A binder at this site on an endonuclease domain-containing protein from Alphaproteobacteria had to reconcile two kinds of chemistry: a tryptophan and several aliphatic side chains, which tend to avoid water, lay among carboxylates that are costly to bury. All structures and binding effects described here came from computation rather than measurement.

Target: MSLTKPDQTERARRLRKSDTAAEQRLWEALRGRRLAGLKFVRQLPIGPYYADFVCRARKLIVEADGDTHSTDEELAYDARRTAALEAAGYRVIRVWNAEVRENLEDVLETIRLAAEGEA

Starting minibinder, 66 residues: MDEIEKALGEMNPEQRRKFIEVLRKFEASEGPEKRRYLLLINYLAQVSKSPSAMRLALEWRRELRQ

Here is the predicted structure of the unmutated complex.
Amino acid sequence: MSLTKPDQTERARRLRKSDTAAEQRLWEALRGRRLAGLKFVRQLPIGPYYADFVCRARKLIVEADGDTHSTDEELAYDARRTAALEAAGYRVIRVWNAEVRENLEDVLETIRLAAEGEA
Amino acid sequence: MDEIEKALGEMNPEQRRKFIEVLRKFEASEGPEKRRYLLLINYLAQVSKSPSAMRLALEWRRELRQ
């Protein structure tokens, strides 16, 4: 465990994408099986990462993203994170925090379609 | 501009077909419907692991918000 430093890198990523109001708004819409009867849990540890919202029954992870500029390093980190989550059997989609704030119904429809396997 | 061609080149044939279908709907729509198709474009870009498509989705989102 101490051979890697995923906590610092993961913490920095979370700080850069932080939008607690958008994350809370999305959670209120997902909790309690409110979206199509799907059960979501939040902040689930999977390997060295904490996944924002996870529906285990559909093997779907939803990540809230700040839609900020991405350096090559940030893109590489996001790719490694996604690959690790996919290796654990999950599909990963990212939704924009701004759209959660401004267009929640369409974000939820996208999540529903992803959960049903539609592309 | 060849950014759409780059994105399509990063996809397999099934992914390209789906992306083109949604792109045509995005281009033909206005207002709230157009925003819905953009979210679907962003989803397809991520599933396809196309960096060019992901950049296009962000650029189009910025243009719609102006």

Initially, the binder's third helix placed L39, N42 and Y43 against the target, while its fourth supplied A57, L58 and R61 around target W96. Each design was compared with its parent, the best design up to that point.

With K18M+L39V, predicted binding was weaker. In helix 2, methionine kept the lysine's contact with target A119. Valine retained target E99 and D106 but lost W96 and V107, suggesting that it was too short for the nonpolar surface. New contacts formed elsewhere, although binder R65 also approached the like-charged target R101.

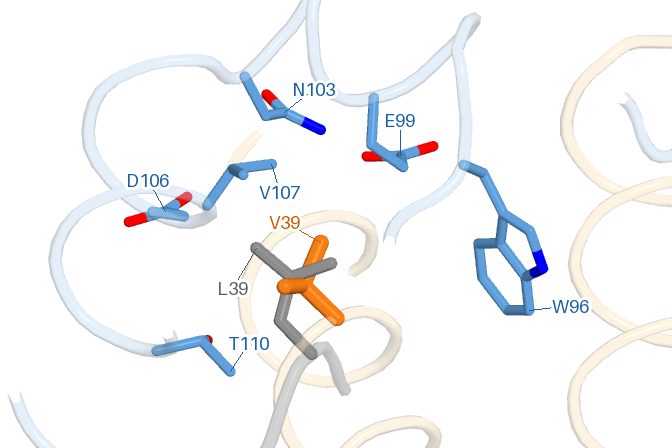
L39V, with the old side chain gray, the new one orange, and target residues including W96, E99, D106 and V107 blue. Throughout, dashed lines are the polar contacts of just the one model drawn; only those that persist from model to model count as bonds in the text.

K49R+R61N weakened the modelled interaction. The binder's loop residue K49 had formed a salt bridge with target E86, while R61 had paired with target D67 and E99 and rested against W96. Disturbing these pairs may have mattered, but no reliable pose emerged to show it.

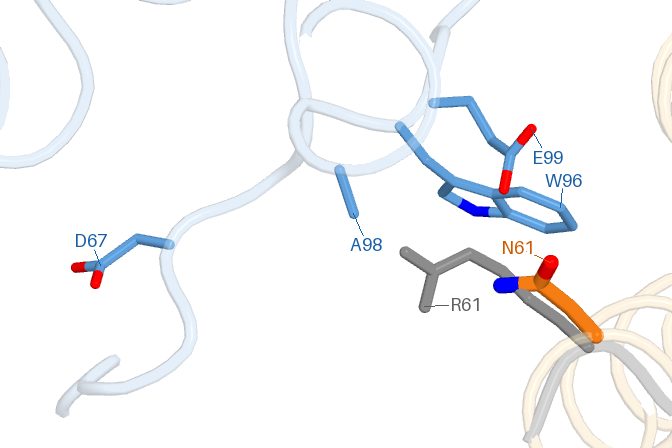
R61N beside target D67, W96, A98 and E99.

N42F+R61W made predicted binding far weaker. Both original residues had touched target W96, and two bulky rings might have crowded it. The binder could not be placed with confidence, so neither mutation could be singled out.

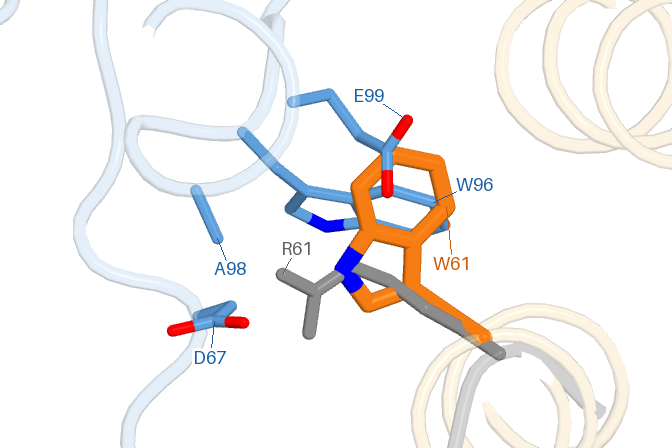
R61W laid onto the parent's pose, near target D67, W96 and E99.

For L39K+R61Y, the modelled interaction was much weaker. Its geometry was uncertain, but lysine brought a charge to a position that had contacted target W96 and V107, and tyrosine could not replace the arginine's salt bridges. Either could have been costly.

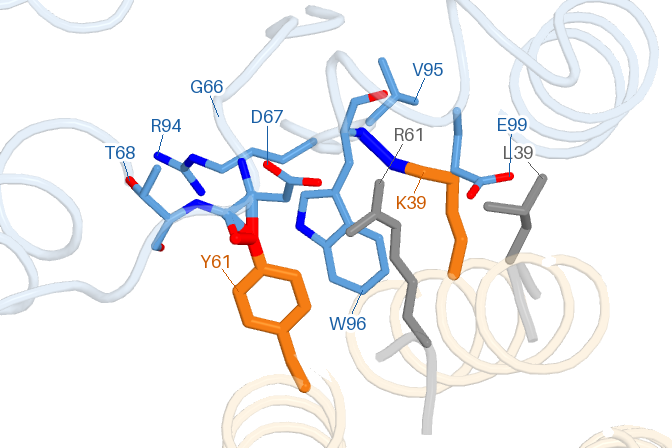
L39K+R61Y with target D67, R94, W96 and E99.

P32K+R61F strengthened predicted binding and became the parent. In helix 3, proline had only grazed target D106, whereas lysine hydrogen-bonded to N103. F61 traded salt bridges for packing against target D67, W96, A98 and E99. Binder R65 now paired with target D67, and binder R36 with D106, perhaps compensating for the lost charge.

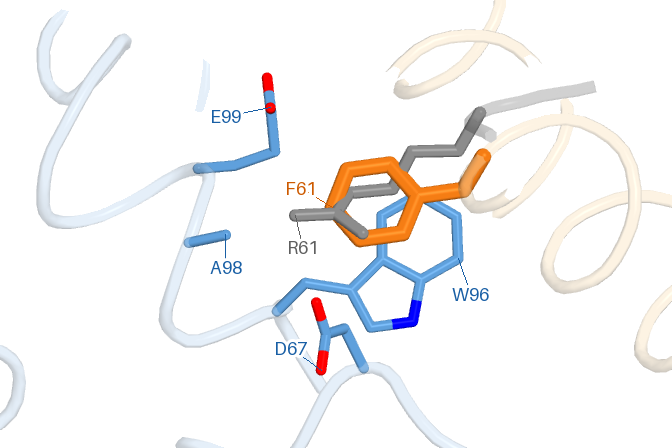
R61F among target D67, W96, A98 and E99.

Predicted binding fell sharply with Y43D+F61Y. Y43 had lain against target T110 and A114, a surface probably ill suited to a short, charged side chain. The added hydroxyl at binder position 61 might also have interfered, but there was no dependable pose to inspect.

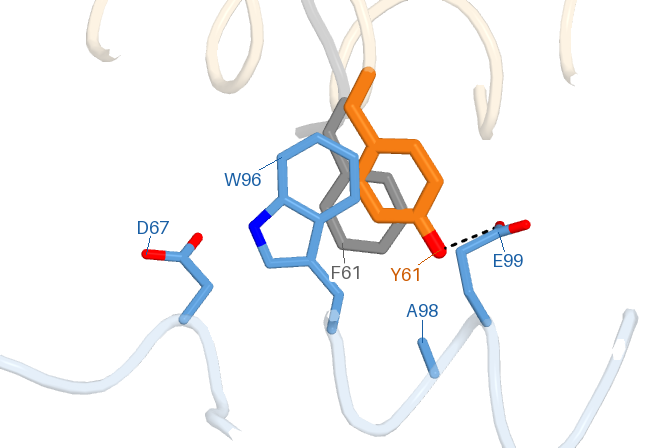
F61Y near target D67, W96, A98 and E99.

N42F+L58H gave a stronger modelled interaction, and both mutations were carried forward. Where asparagine had touched only target W96, phenylalanine extended along the strand over R94, V95 and W96. H58 gave up leucine's contact with target D67 but stayed against W96 and hydrogen-bonded to it. F42 could thus be accommodated, which cast suspicion on W61 in their earlier pairing.

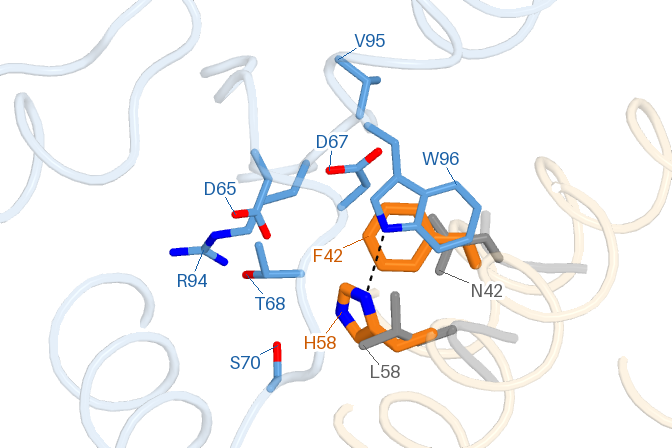
N42F+L58H with target D67, R94, V95 and W96.

Q46D+F61Y left predicted binding far weaker. Q46, in helix 3, had contacted target I93 and hydrogen-bonded to the R94 backbone, a role that the shorter, charged aspartate might not fill. No trustworthy pose resulted. Again Y61 came with a new charge elsewhere, leaving its own cost unresolved.

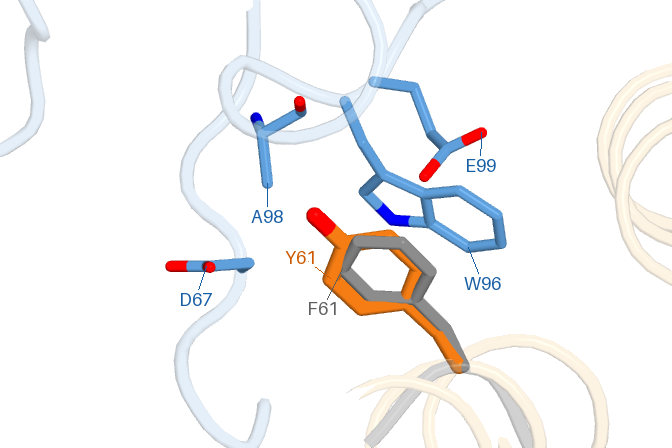
F61Y overlaid on the parent's pose, beside target W96, A98 and E99.

The modelled interaction grew stronger with R36K+F61H, which became the parent. In helix 3, K36 still touched target D106, though without arginine's salt bridge. H61 lost contact with target A98, kept W96 and E99, and added a hydrogen bond to E99. A compact polar ring plausibly suited this boundary between an aromatic and an acidic residue.

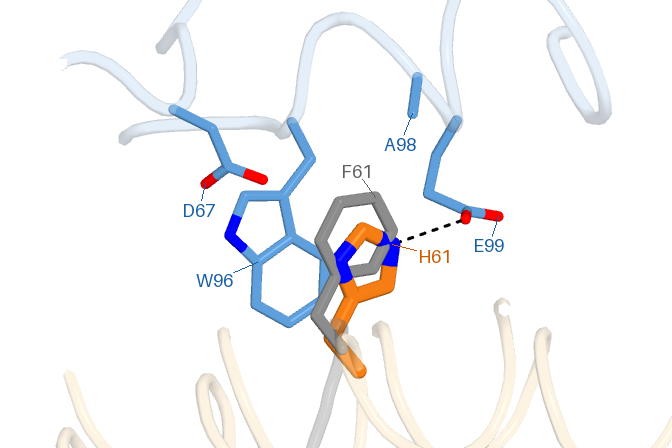
F61H against target D67, W96, A98 and E99.

R16Q+S48A left predicted binding essentially unchanged and was not kept. Neither position, in helices 2 and 3 respectively, made a lasting contact with the target before or after mutation.

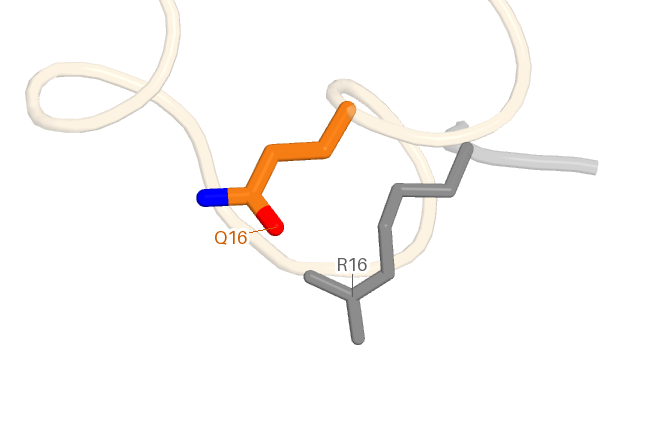
R16Q, with no target residue near enough to draw.

With Y43W+R65N, the modelled interaction became much weaker. Tryptophan retained target I93, L113 and A114 but lost T110 and reached E118 and A119. R65, in helix 4, had touched target A98 and paired with E102, despite lying near R101; asparagine merely brushed E99. Binder R35 also lost its salt bridge to E102, so leaving that acid unpaired may have contributed.

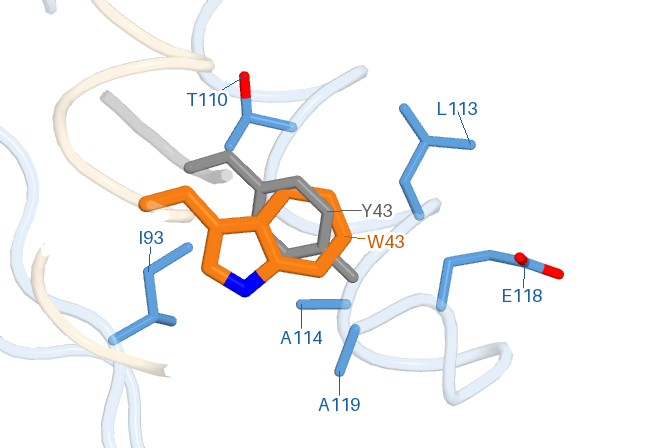
Y43W among target I93, T110, L113, A114, E118 and A119.

L40R+A57G made little difference to predicted binding, and the parent stayed. In helix 3, arginine settled against target L113, which leucine had only skimmed, while glycine gave up most of alanine's contact with target W96. The effects may have cancelled, or both been small.

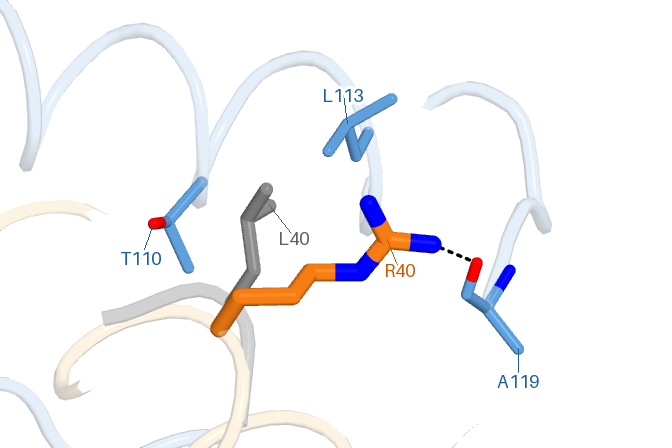
L40R near target T110, L113 and A119.

Predicted binding was weaker for L40V+H61I. Valine lost leucine's marginal contacts with target T110 and L113. Isoleucine still lay against target W96 and E99 but could not hydrogen-bond to the acid, consistent with histidine's polarity being useful there.

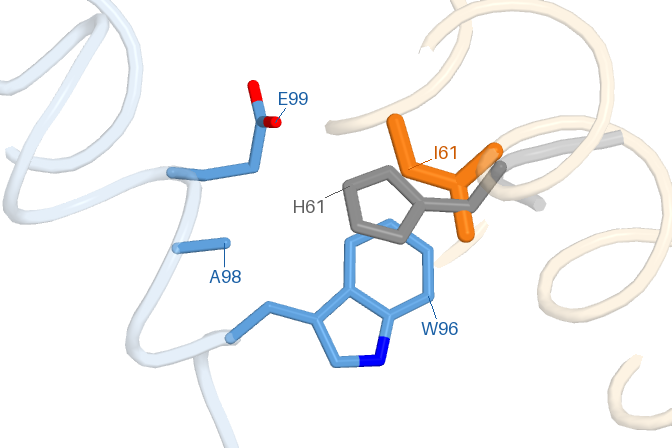
H61I beside target W96, A98 and E99.

E33A+M54I strengthened the modelled interaction and was adopted. Position 33, in helix 3, had no persistent target contact as either residue. In helix 4, I54 lightly touched target L75, where methionine had made no stable contact, and neighbouring binder R55 also came against L75. Removing a negative charge facing an acidic target might have helped, but the contacts explained little.

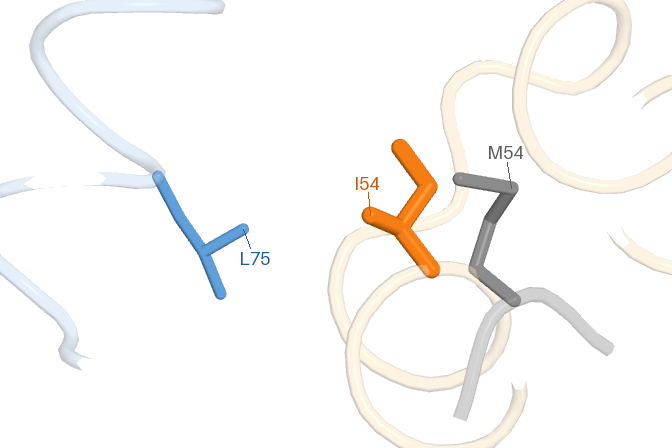
M54I near target L75.

L38I+L39H produced weaker predicted binding. In helix 3, isoleucine preserved the contact of L38 with target W96. H39 gained a hydrogen bond to target E99 and kept D106 and V107, yet lost W96. The polar contact apparently did not repay the lost packing.

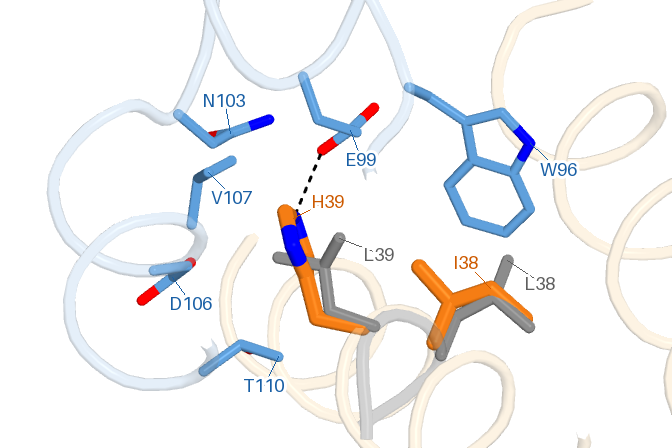
L38I+L39H with target W96, E99, D106 and V107.

The modelled interaction weakened with L39N+F42A. N39 hydrogen-bonded to target E99 but no longer reached W96, D106 or V107, while A42 kept target W96 and lost R94. Both mutations reduced nonpolar coverage, the likely cause of the decline.

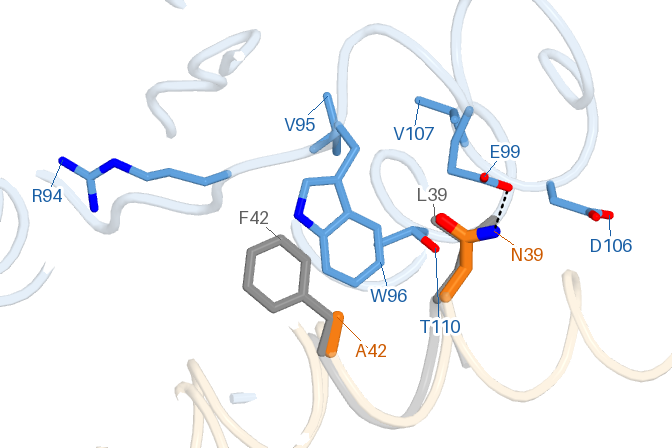
L39N+F42A among target R94, W96, E99, D106 and V107.

For Y43N+H61R, predicted binding was far weaker. The binder shifted: N43 kept target I93 and bonded to the R94 backbone but left T110 and A114, while R61 exchanged the hydrogen bond to target E99 for one to the G66 backbone. Binder L39 lost target E99, D106 and V107, suggesting that the new bonds came at the expense of the central packing.

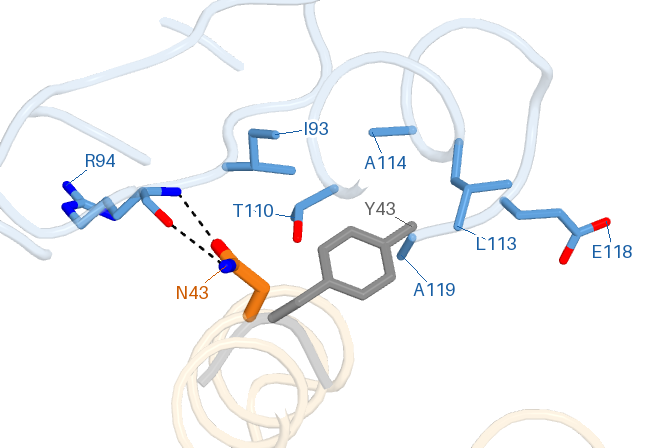
Y43N with target I93, R94, T110 and A114.

The best design carried P32K+E33A+R36K+N42F+M54I+L58H+R61H. Its interface was confidently modelled, and its predicted binding was far stronger than that of the starting design.

Best design: MDEIEKALGEMNPEQRRKFIEVLRKFEASEGKAKRKYLLLIFYLAQVSKSPSAIRLAHEWHRELRQ

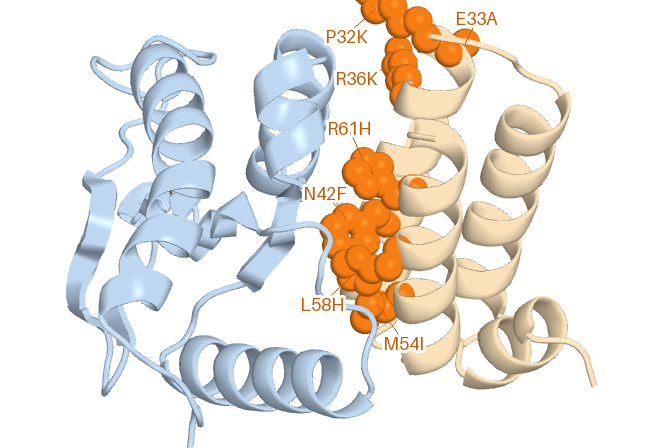
The whole complex, with the target pale blue, the binder pale orange and side chains that differ from the start as orange spheres.

The predictions favored a largely nonpolar face on helix 3, although mutations always came in pairs, so individual preferences remained inferences. Leucine at 39 spanned target W96 and V107, phenylalanine at 42 covered R94 and W96, and tyrosine at 43 lay over I93, T110 and A114. Glutamine at 46 reached the target's R94 backbone. On helix 4, compact polar rings were preferred: histidines at 58 and 61 combined packing around target W96 with hydrogen bonds to W96 and E99, respectively. Basic residues completed the interface, with binder R35 pairing with target E99 and E102, K49 with target E86, and R55 with target D72.

The predictions disfavored designs with a shorter or polar residue at binder position 39, a replacement for Y43, aspartate at 46, or no partner for target E102. Tyrosine and tryptophan at 61 appeared only in designs with much weaker predicted binding. New hydrogen bonds accompanied modelled gains where the packing around target W96 was preserved, and losses where that at binder position 39 was given up.